# Side-chain edits in a minibinder against a nucleotidyltransferase domain protein

The target was a polymerase beta nucleotidyltransferase domain-containing protein from the Parcubacteria group.

Target sequence: MKTDVEALKQKLGHIFEASGEVGLVYLFGSQANGRAASKSDYDFGVYFLETDPVKRGNLVFHFSSEISKSLSTDKIDIHSINDIESPELKYQIIAQGKLIFEREPHRLILEPKTLNEYFDFTYLLKKYNLTRAQ

Starting binder sequence: QKLYDEERLENYVEFYGKRIKDYGYTLKEIVKAIVDELPPYDEETVYERFEEYFEKNGYEDFKKLLN

Predicted structure:
């Protein structure tokens, strides 16, 4: 990985710790996948403790600004995990991403549920494909 | 139904088993989280599946993880 995850944690940790609204933060996409030649944006998946989707949208805007300042780049994408419907994208974030901030016990709450949704999804796809092939 | 539940349990065990050394939680905590999400299985059964996974994949010190 070209990005030093530990350096990123040190640089961004205070932003997430201070909020009280952040349960988990993952770095994912090309920066997390170890493709050093990639010039991709930073993609962050954030699990928010706020339950109101309108307020979560404000939090996404807030953290985009704070992270952009800290990293000196505007090539930042913040993805609210709370608002992702795709089981595949959520699985990509937890399985292939790198956890850079955690407020206990949210990892052991979110990840088993996300895995369950993904396993259900892949099972249904296999069942559907077998039915159509006949 | 039993085949679906068994496949899902295997998938949980594989996901966490691959990551056990770096995940940051004890096997006990992970097993409880799986049981909470997959009620037909108890902790003993899930522990047995992790033991089988570790043996199959050559994890020499997995007994330390069981504590």

All structures and outcomes described here were predicted by a model, and none was measured in an experiment.

## 1. Binder positions 7, 23 and 37

The first variant changed E to W at position 7, Y to D at position 23 and E to W at position 37. In the binder's first helix, E7 had formed a salt bridge with target K126. Loop residue Y23 had rested against target R107 and E111, hydrogen bonding to E111 and, through its backbone, to R107. In the second helix, E37 had contacted target P112, K113 and N116, with a salt bridge to K113 and a hydrogen bond to N116.

The variant was predicted to bind far more weakly than the starting design. W7 lay against target Y123, W37 kept only packing contacts, and D23 paired with target R107 but lost E111. Binder R8 also lost its salt bridge to target D120. The lost polar contacts may have contributed, although no single edit could be blamed.

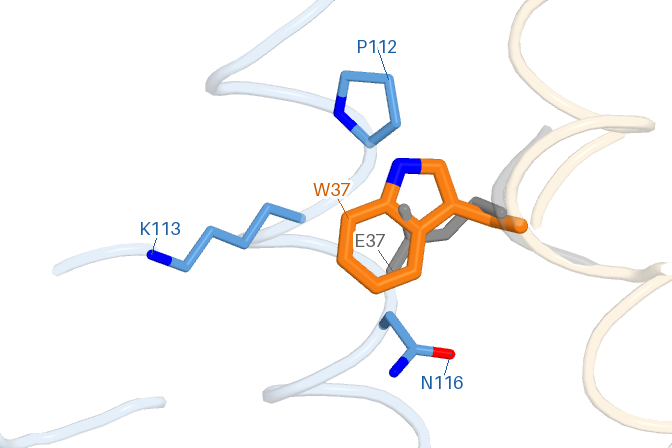
E to W at position 37 near target P112, K113 and N116, with the old side chain gray, the new one orange and target residues blue. The close-ups each come from a single predicted structure, whose polar contacts are dashed; the text follows the consensus of the predictions, so the two can differ.

## 2. Binder position 23

The edit Y to E at position 23 removed the ring that lay against target R107 and E111. By the model, this variant was less likely to bind. E23 formed a salt bridge with R107 but lost the packing and the hydrogen bond to E111, while binder Y25 moved its hydrogen bond from target E102 to E111. A charge pair apparently could not replace the tyrosine.

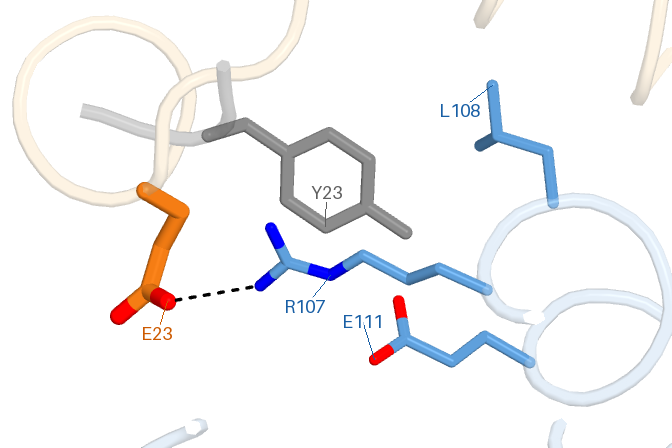
Y to E at position 23, with target R107, L108 and E111.

## 3. Binder position 15

This variant changed F to M at position 15, where the ring had packed from the first helix against target Y91, A95 and L115. The edit was predicted to be strongly deleterious, and the model could no longer place the binder reliably. Methionine is hydrophobic but flexible, so this patch probably needed a flat, rigid ring.

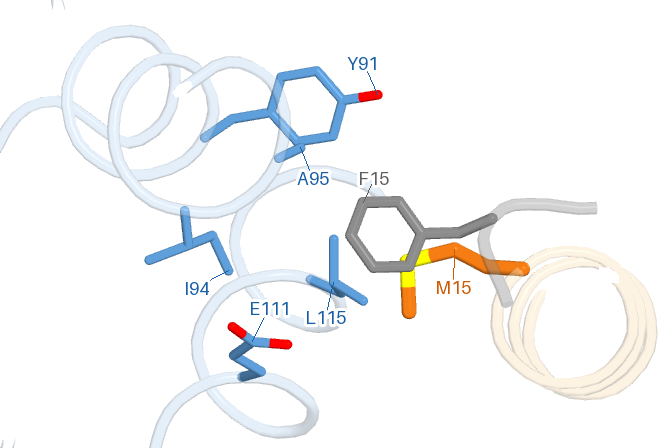
F to M at position 15, with target Y91, I94, A95, E111 and L115.

## 4. Binder positions 12, 19 and 37

The edits were Y to V at position 12, R to L at position 19 and E to L at position 37. In the first helix, Y12 had covered target P112, L115, N116 and F119 and bonded to the backbone of P112 and N116, while R19 had bonded to the backbone of target A95. E37 had paired with target K113.

The result was expected to be a much weaker binder, and its position on the target was uncertain. None of the new side chains could form hydrogen bonds, a possible cause, but their effects could not be separated.

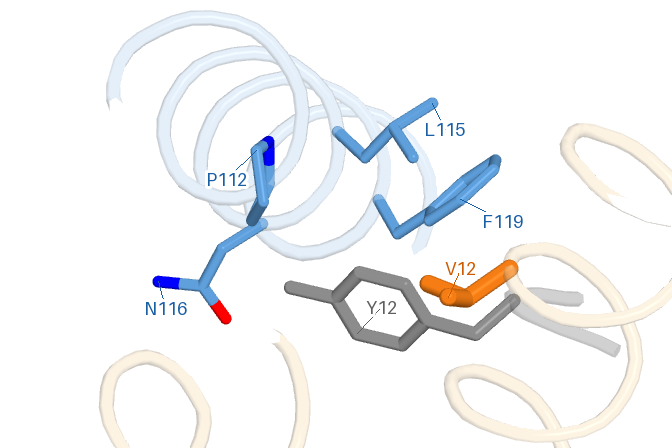
Y to V at position 12, with target P112, L115, N116 and F119.

## 5. Binder position 23

The edit Y to K at position 23 put a positive charge in place of the tyrosine touching target R107 and E111. Weaker binding was predicted. K23 kept its packing and backbone bond with R107, but sat near that residue's like charge and lost E111. Binder Y25 again lost its bond to target E102. Since either charge was unfavorable here, loss of the tyrosine seemed a better explanation than repulsion alone.

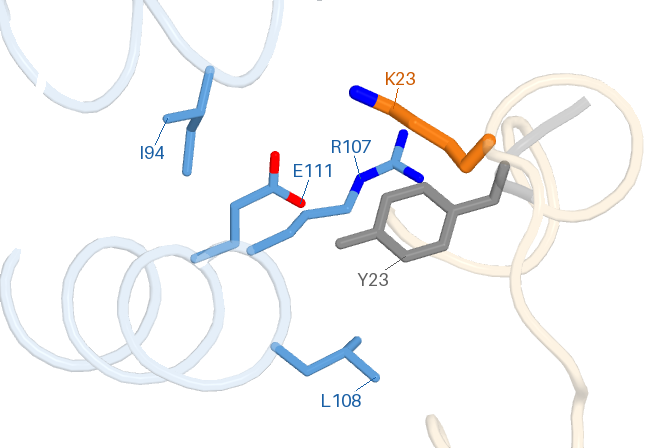
Y to K at position 23, with target I94, R107, L108 and E111.

## 6. Binder position 8

This variant changed R to K at position 8 in the first helix. The arginine had packed on target N116 and F119, hydrogen bonded to N116 and formed a salt bridge with D120.

The edit was predicted to be beneficial, and the variant replaced the starting design as the running best. K8 preserved the hydrogen bond, the salt bridge and the contact with F119, giving up only the packing on N116. These contacts did not explain the gain.

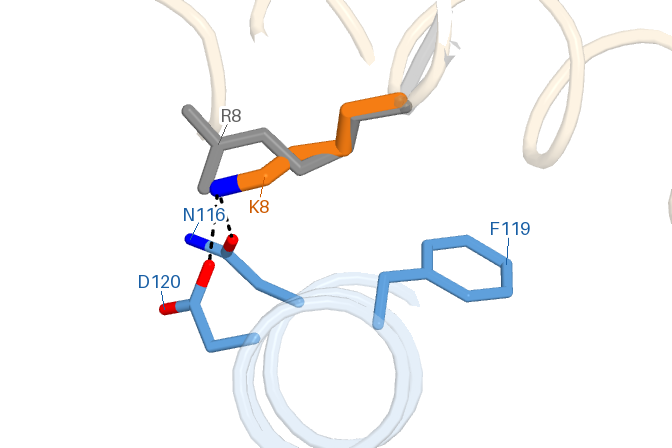
R to K at position 8, with target N116, F119 and D120.

## 7. Binder position 15

The edit F to Y at position 15 added a hydroxyl to the ring facing target Y91, A95 and L115. It was predicted to be roughly neutral and was not carried forward. Y15 kept this packing and added a hydrogen bond to the backbone of target I94. Together with the methionine result, this suggested that the ring mattered more than the extra bond.

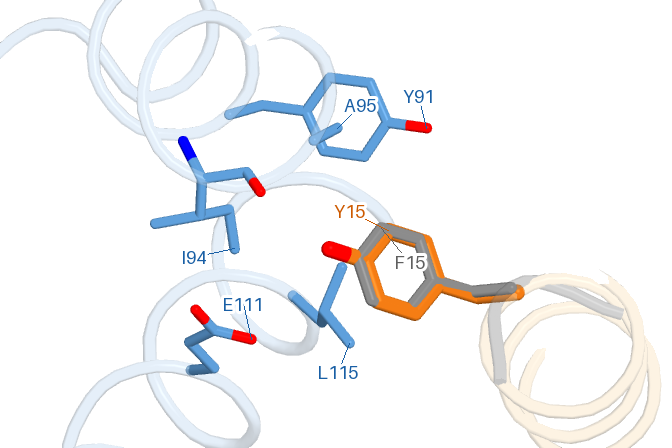
F to Y at position 15, with target Y91, I94, A95, E111 and L115.

## 8. Binder positions 4, 16 and 19

The first helix received the edits Y to H at position 4, Y to D at position 16 and R to W at position 19. Y4 had packed on target D120 and Y123 and hydrogen bonded to D120. Y16 had touched target L115, and R19 had bonded to the backbone of target A95.

The model rated this variant far less likely to bind and found no dependable arrangement for the complex. A charge beside hydrophobic L115, or a bulky ring in place of R19, could have been responsible, but neither was tested alone.

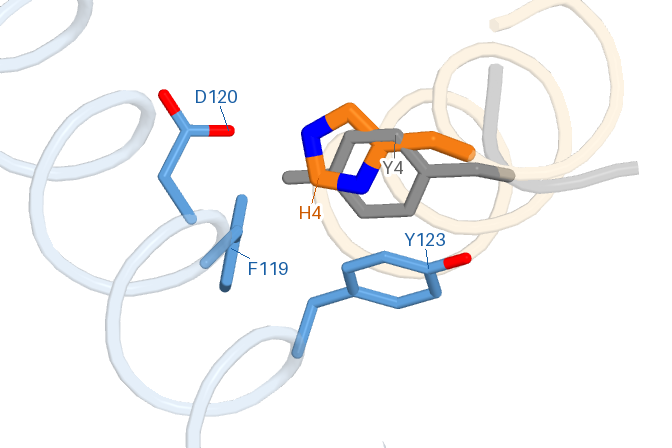
Y to H at position 4, overlaid on the earlier design's pose, with target F119, D120 and Y123.

## 9. Binder positions 12, 19 and 25

This variant combined Y to F at position 12, R to L at position 19 and Y to T at position 25. Y12 and R19 had both bonded to the target backbone. Loop residue Y25 had packed on target E102, R107 and L108 and hydrogen bonded to E102.

Predicted binding was much weaker. F12 retained the packing without the hydrogen bonds, L19 made no consistent contact, and T25 reached only target L108. Binder Y23 also lost its backbone bond to target R107, suggesting that the loop's hold had loosened.

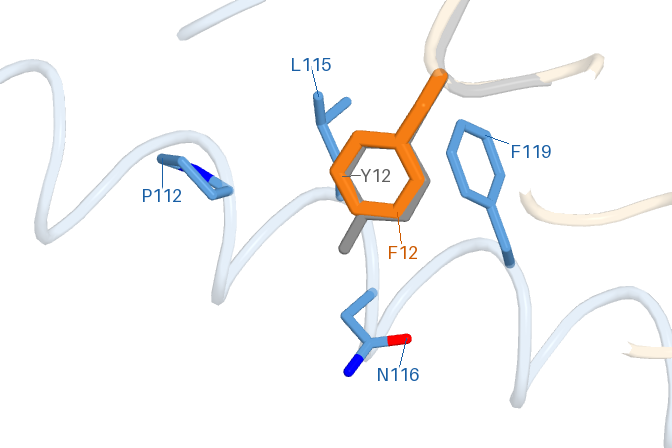
Y to F at position 12, with target P112, L115, N116 and F119.

## 10. Binder positions 4, 12 and 15

The edits were Y to K at position 4, Y to T at position 12 and F to Y at position 15. Y4 had touched target D120 and Y123, Y12 had spanned target P112 to F119, and F15 had lain on target Y91, A95 and L115.

The variant was expected to bind about as well as the running best, which was retained. K4 formed a salt bridge with target D120, Y15 bonded to target E111 and the I94 backbone, and T12 only grazed target L115 and F119. Y12 thus appeared dispensable, although the other edits may have compensated for it.

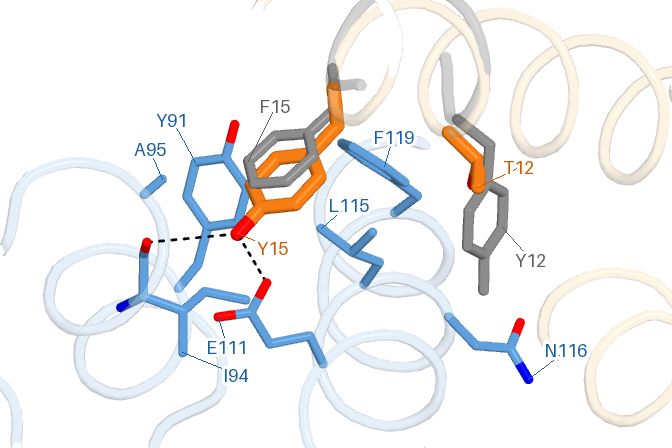
F to Y at position 15 and Y to T at position 12, with target Y91, I94, A95, E111, L115, N116 and F119.

## 11. Binder positions 7, 11 and 12

This variant changed E to A at position 7, N to F at position 11 and Y to V at position 12, all in the first helix. E7 had paired with target K126, N11 had touched only target F119, and Y12 had covered target P112, L115, N116 and F119.

It was predicted to bind more tightly and became the running best, with K8 retained. F11 packed against target Y91, L115, Y118 and F119, while A7 touched F119 and V12 touched L115. Burying a ring in this largely aromatic patch plausibly outweighed the lost polar contacts, though the edits could only be credited together. V12 had also appeared in variant 4, so its value may have depended on the accompanying edits.

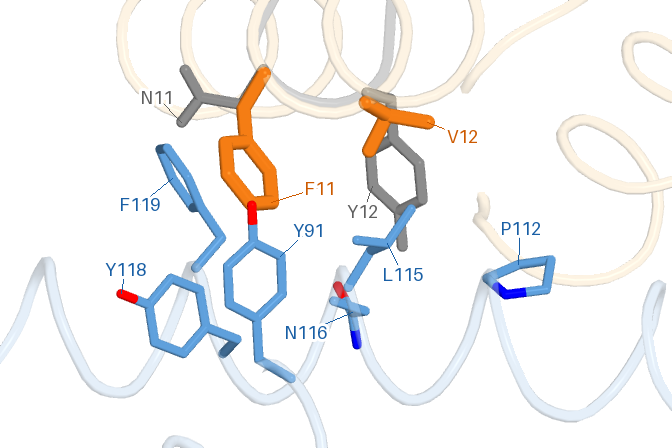
Y to V at position 12 and N to F at position 11, with target Y91, P112, L115, N116, Y118 and F119.

## 12. Binder positions 16, 23 and 25

The edits were Y to F at position 16, Y to W at position 23 and Y to E at position 25. These tyrosines had contacted target L115, R107 and E111, and E102 and L108, respectively.

The combination was predicted to be highly deleterious, leaving the binding mode unresolved. Both loop hydroxyls were gone, and E25 may have been repelled by target E102 and E104, but the cause remained uncertain.

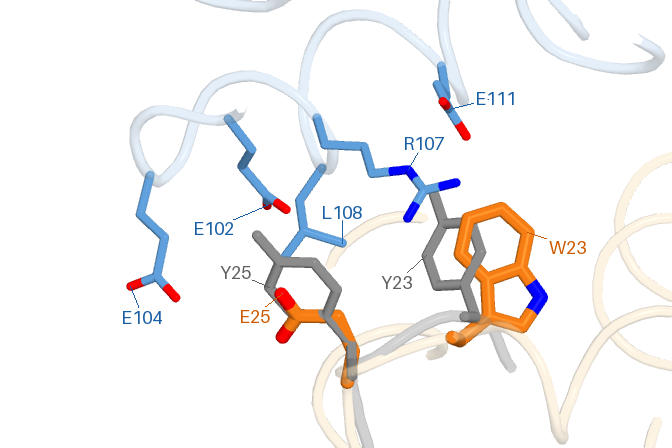
Y to W at position 23 and Y to E at position 25, overlaid on the earlier design's pose, with target E102, E104, R107, L108 and E111.

## 13. Binder position 38

The edit L to M at position 38 altered a loop residue resting on target P112 and N116. Predicted binding was essentially unchanged, and the running best kept its leucine. M38 made the same contacts, suggesting that either hydrophobic side chain fitted.

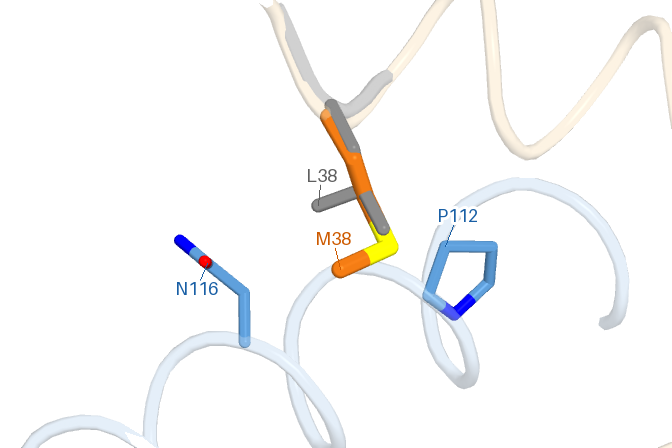
L to M at position 38, with target P112 and N116.

## 14. Binder positions 11, 25 and 37

This variant changed F to Y at position 11, Y to M at position 25 and E to Q at position 37. F11 had occupied the patch around target Y91 and F119, Y25 had bonded to target E102, and E37 had paired with target K113.

A far weaker binder was expected. Y11 lost target Y91, M25 lost E102, and Q37 lost the salt bridge. Binder V12 also left target L115. Each substitution was modest, but their costs may have accumulated across the interface.

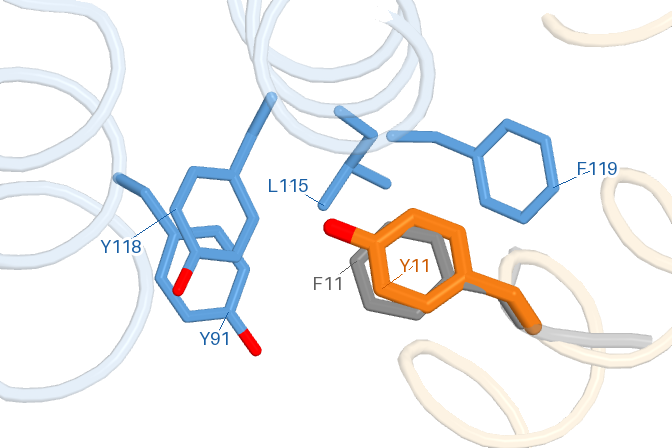
F to Y at position 11, with target Y91, L115, Y118 and F119.

## 15. Binder position 25

The edit Y to R at position 25 replaced the tyrosine that bonded to target E102 and packed on E102 and L108. By the model, binding was about equally likely, and the edit was not adopted. R25 formed salt bridges with target E102 and E104 and kept L108, but approached positively charged R107. Attraction and repulsion may have balanced.

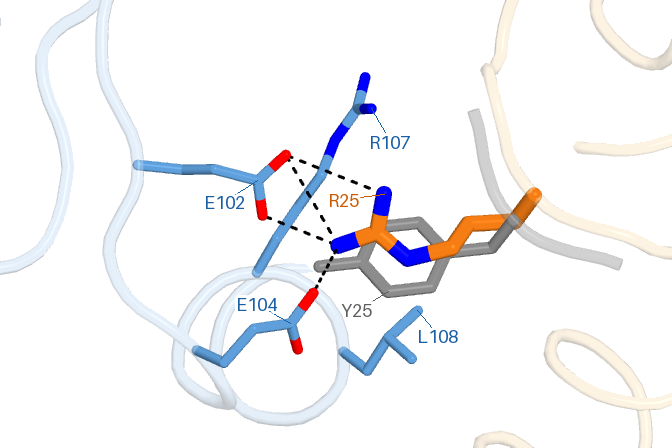
Y to R at position 25, with target E102, E104, R107 and L108.

## 16. Binder position 25

The edit Y to F at position 25 removed only the hydroxyl that bonded to target E102. The variant was predicted to bind more weakly. F25 packed on target R107 and L108 but lost E102, and binder Y23 lost a hydrogen bond to R107. Given that arginine was tolerated, this position seemed to need a donor that could reach E102.

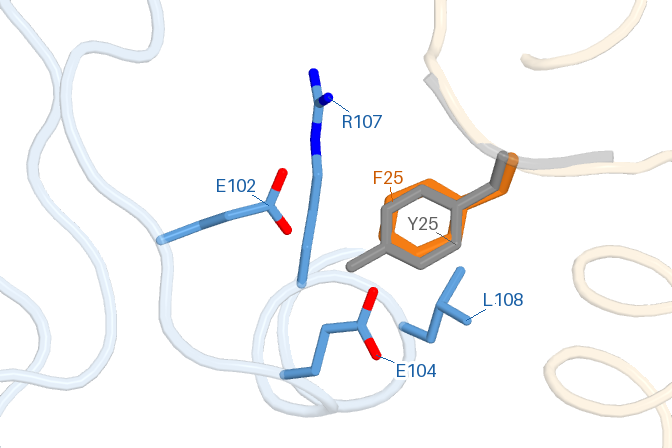
Y to F at position 25, with target E102, E104, R107 and L108.

## 17. Binder positions 16, 19 and 25

The edits were Y to L at position 16, R to S at position 19 and Y to S at position 25. The old residues had contacted target L115, the A95 backbone, and E102 and L108, respectively.

The model found this variant much less likely to bind. L16 still touched target L115, but S19 only brushed R107 and S25 contacted only L108. Binder Y23 lost its hydrogen bonds to target R107 and its packing on E111. The serines were probably too short to reach A95 and E102.

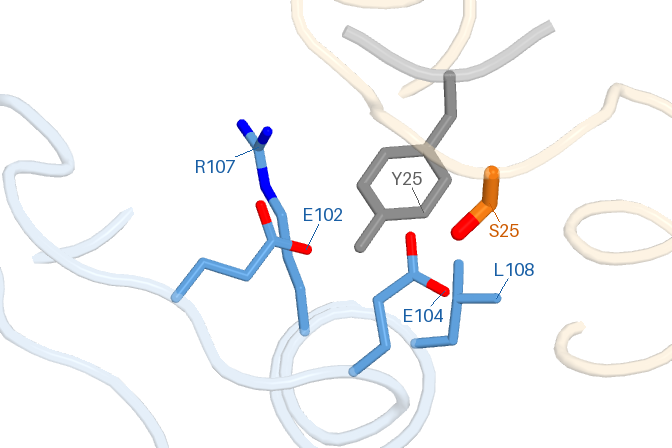
Y to S at position 25, with target E102, E104, R107 and L108.

## The resulting design and the target's preferences

The overall best was variant 11, which carried E to A at position 7, R to K at position 8, N to F at position 11 and Y to V at position 12. It was predicted to bind more tightly than the starting design, with a confidently modelled interface.

Final binder sequence: QKLYDEAKLEFVVEFYGKRIKDYGYTLKEIVKAIVDELPPYDEETVYERFEEYFEKNGYEDFKKLLN

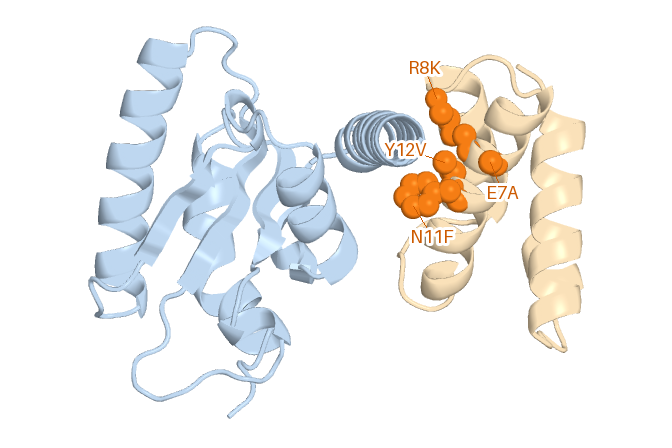
The final complex, with the target pale blue, the binder pale orange and side chains that differ from the start as orange spheres.

The predictions favored aromatic rings at binder positions 11 and 15 against the hydrophobic surface of target Y91, A95, L115, Y118 and F119. F11 was favored in combination with small residues at 7 and 12. Position 15 accepted phenylalanine or tyrosine, but not methionine. Beside target D120, lysine was preferred to arginine at binder position 8, with Y4 supplying a further hydrogen bond.

In the binder's loop, the model favored tyrosine at 23 against target R107 and E111, and a long hydrogen bond donor at 25, tyrosine or arginine, directed toward target E102. Position 38 accepted leucine or methionine. The predictions argued against glutamate or lysine at 23 and against losing the donor at 25. They also supported keeping binder Y16 on target L115, R19 on the A95 backbone and E37 paired with K113, though less directly, since these were only ever replaced alongside other edits.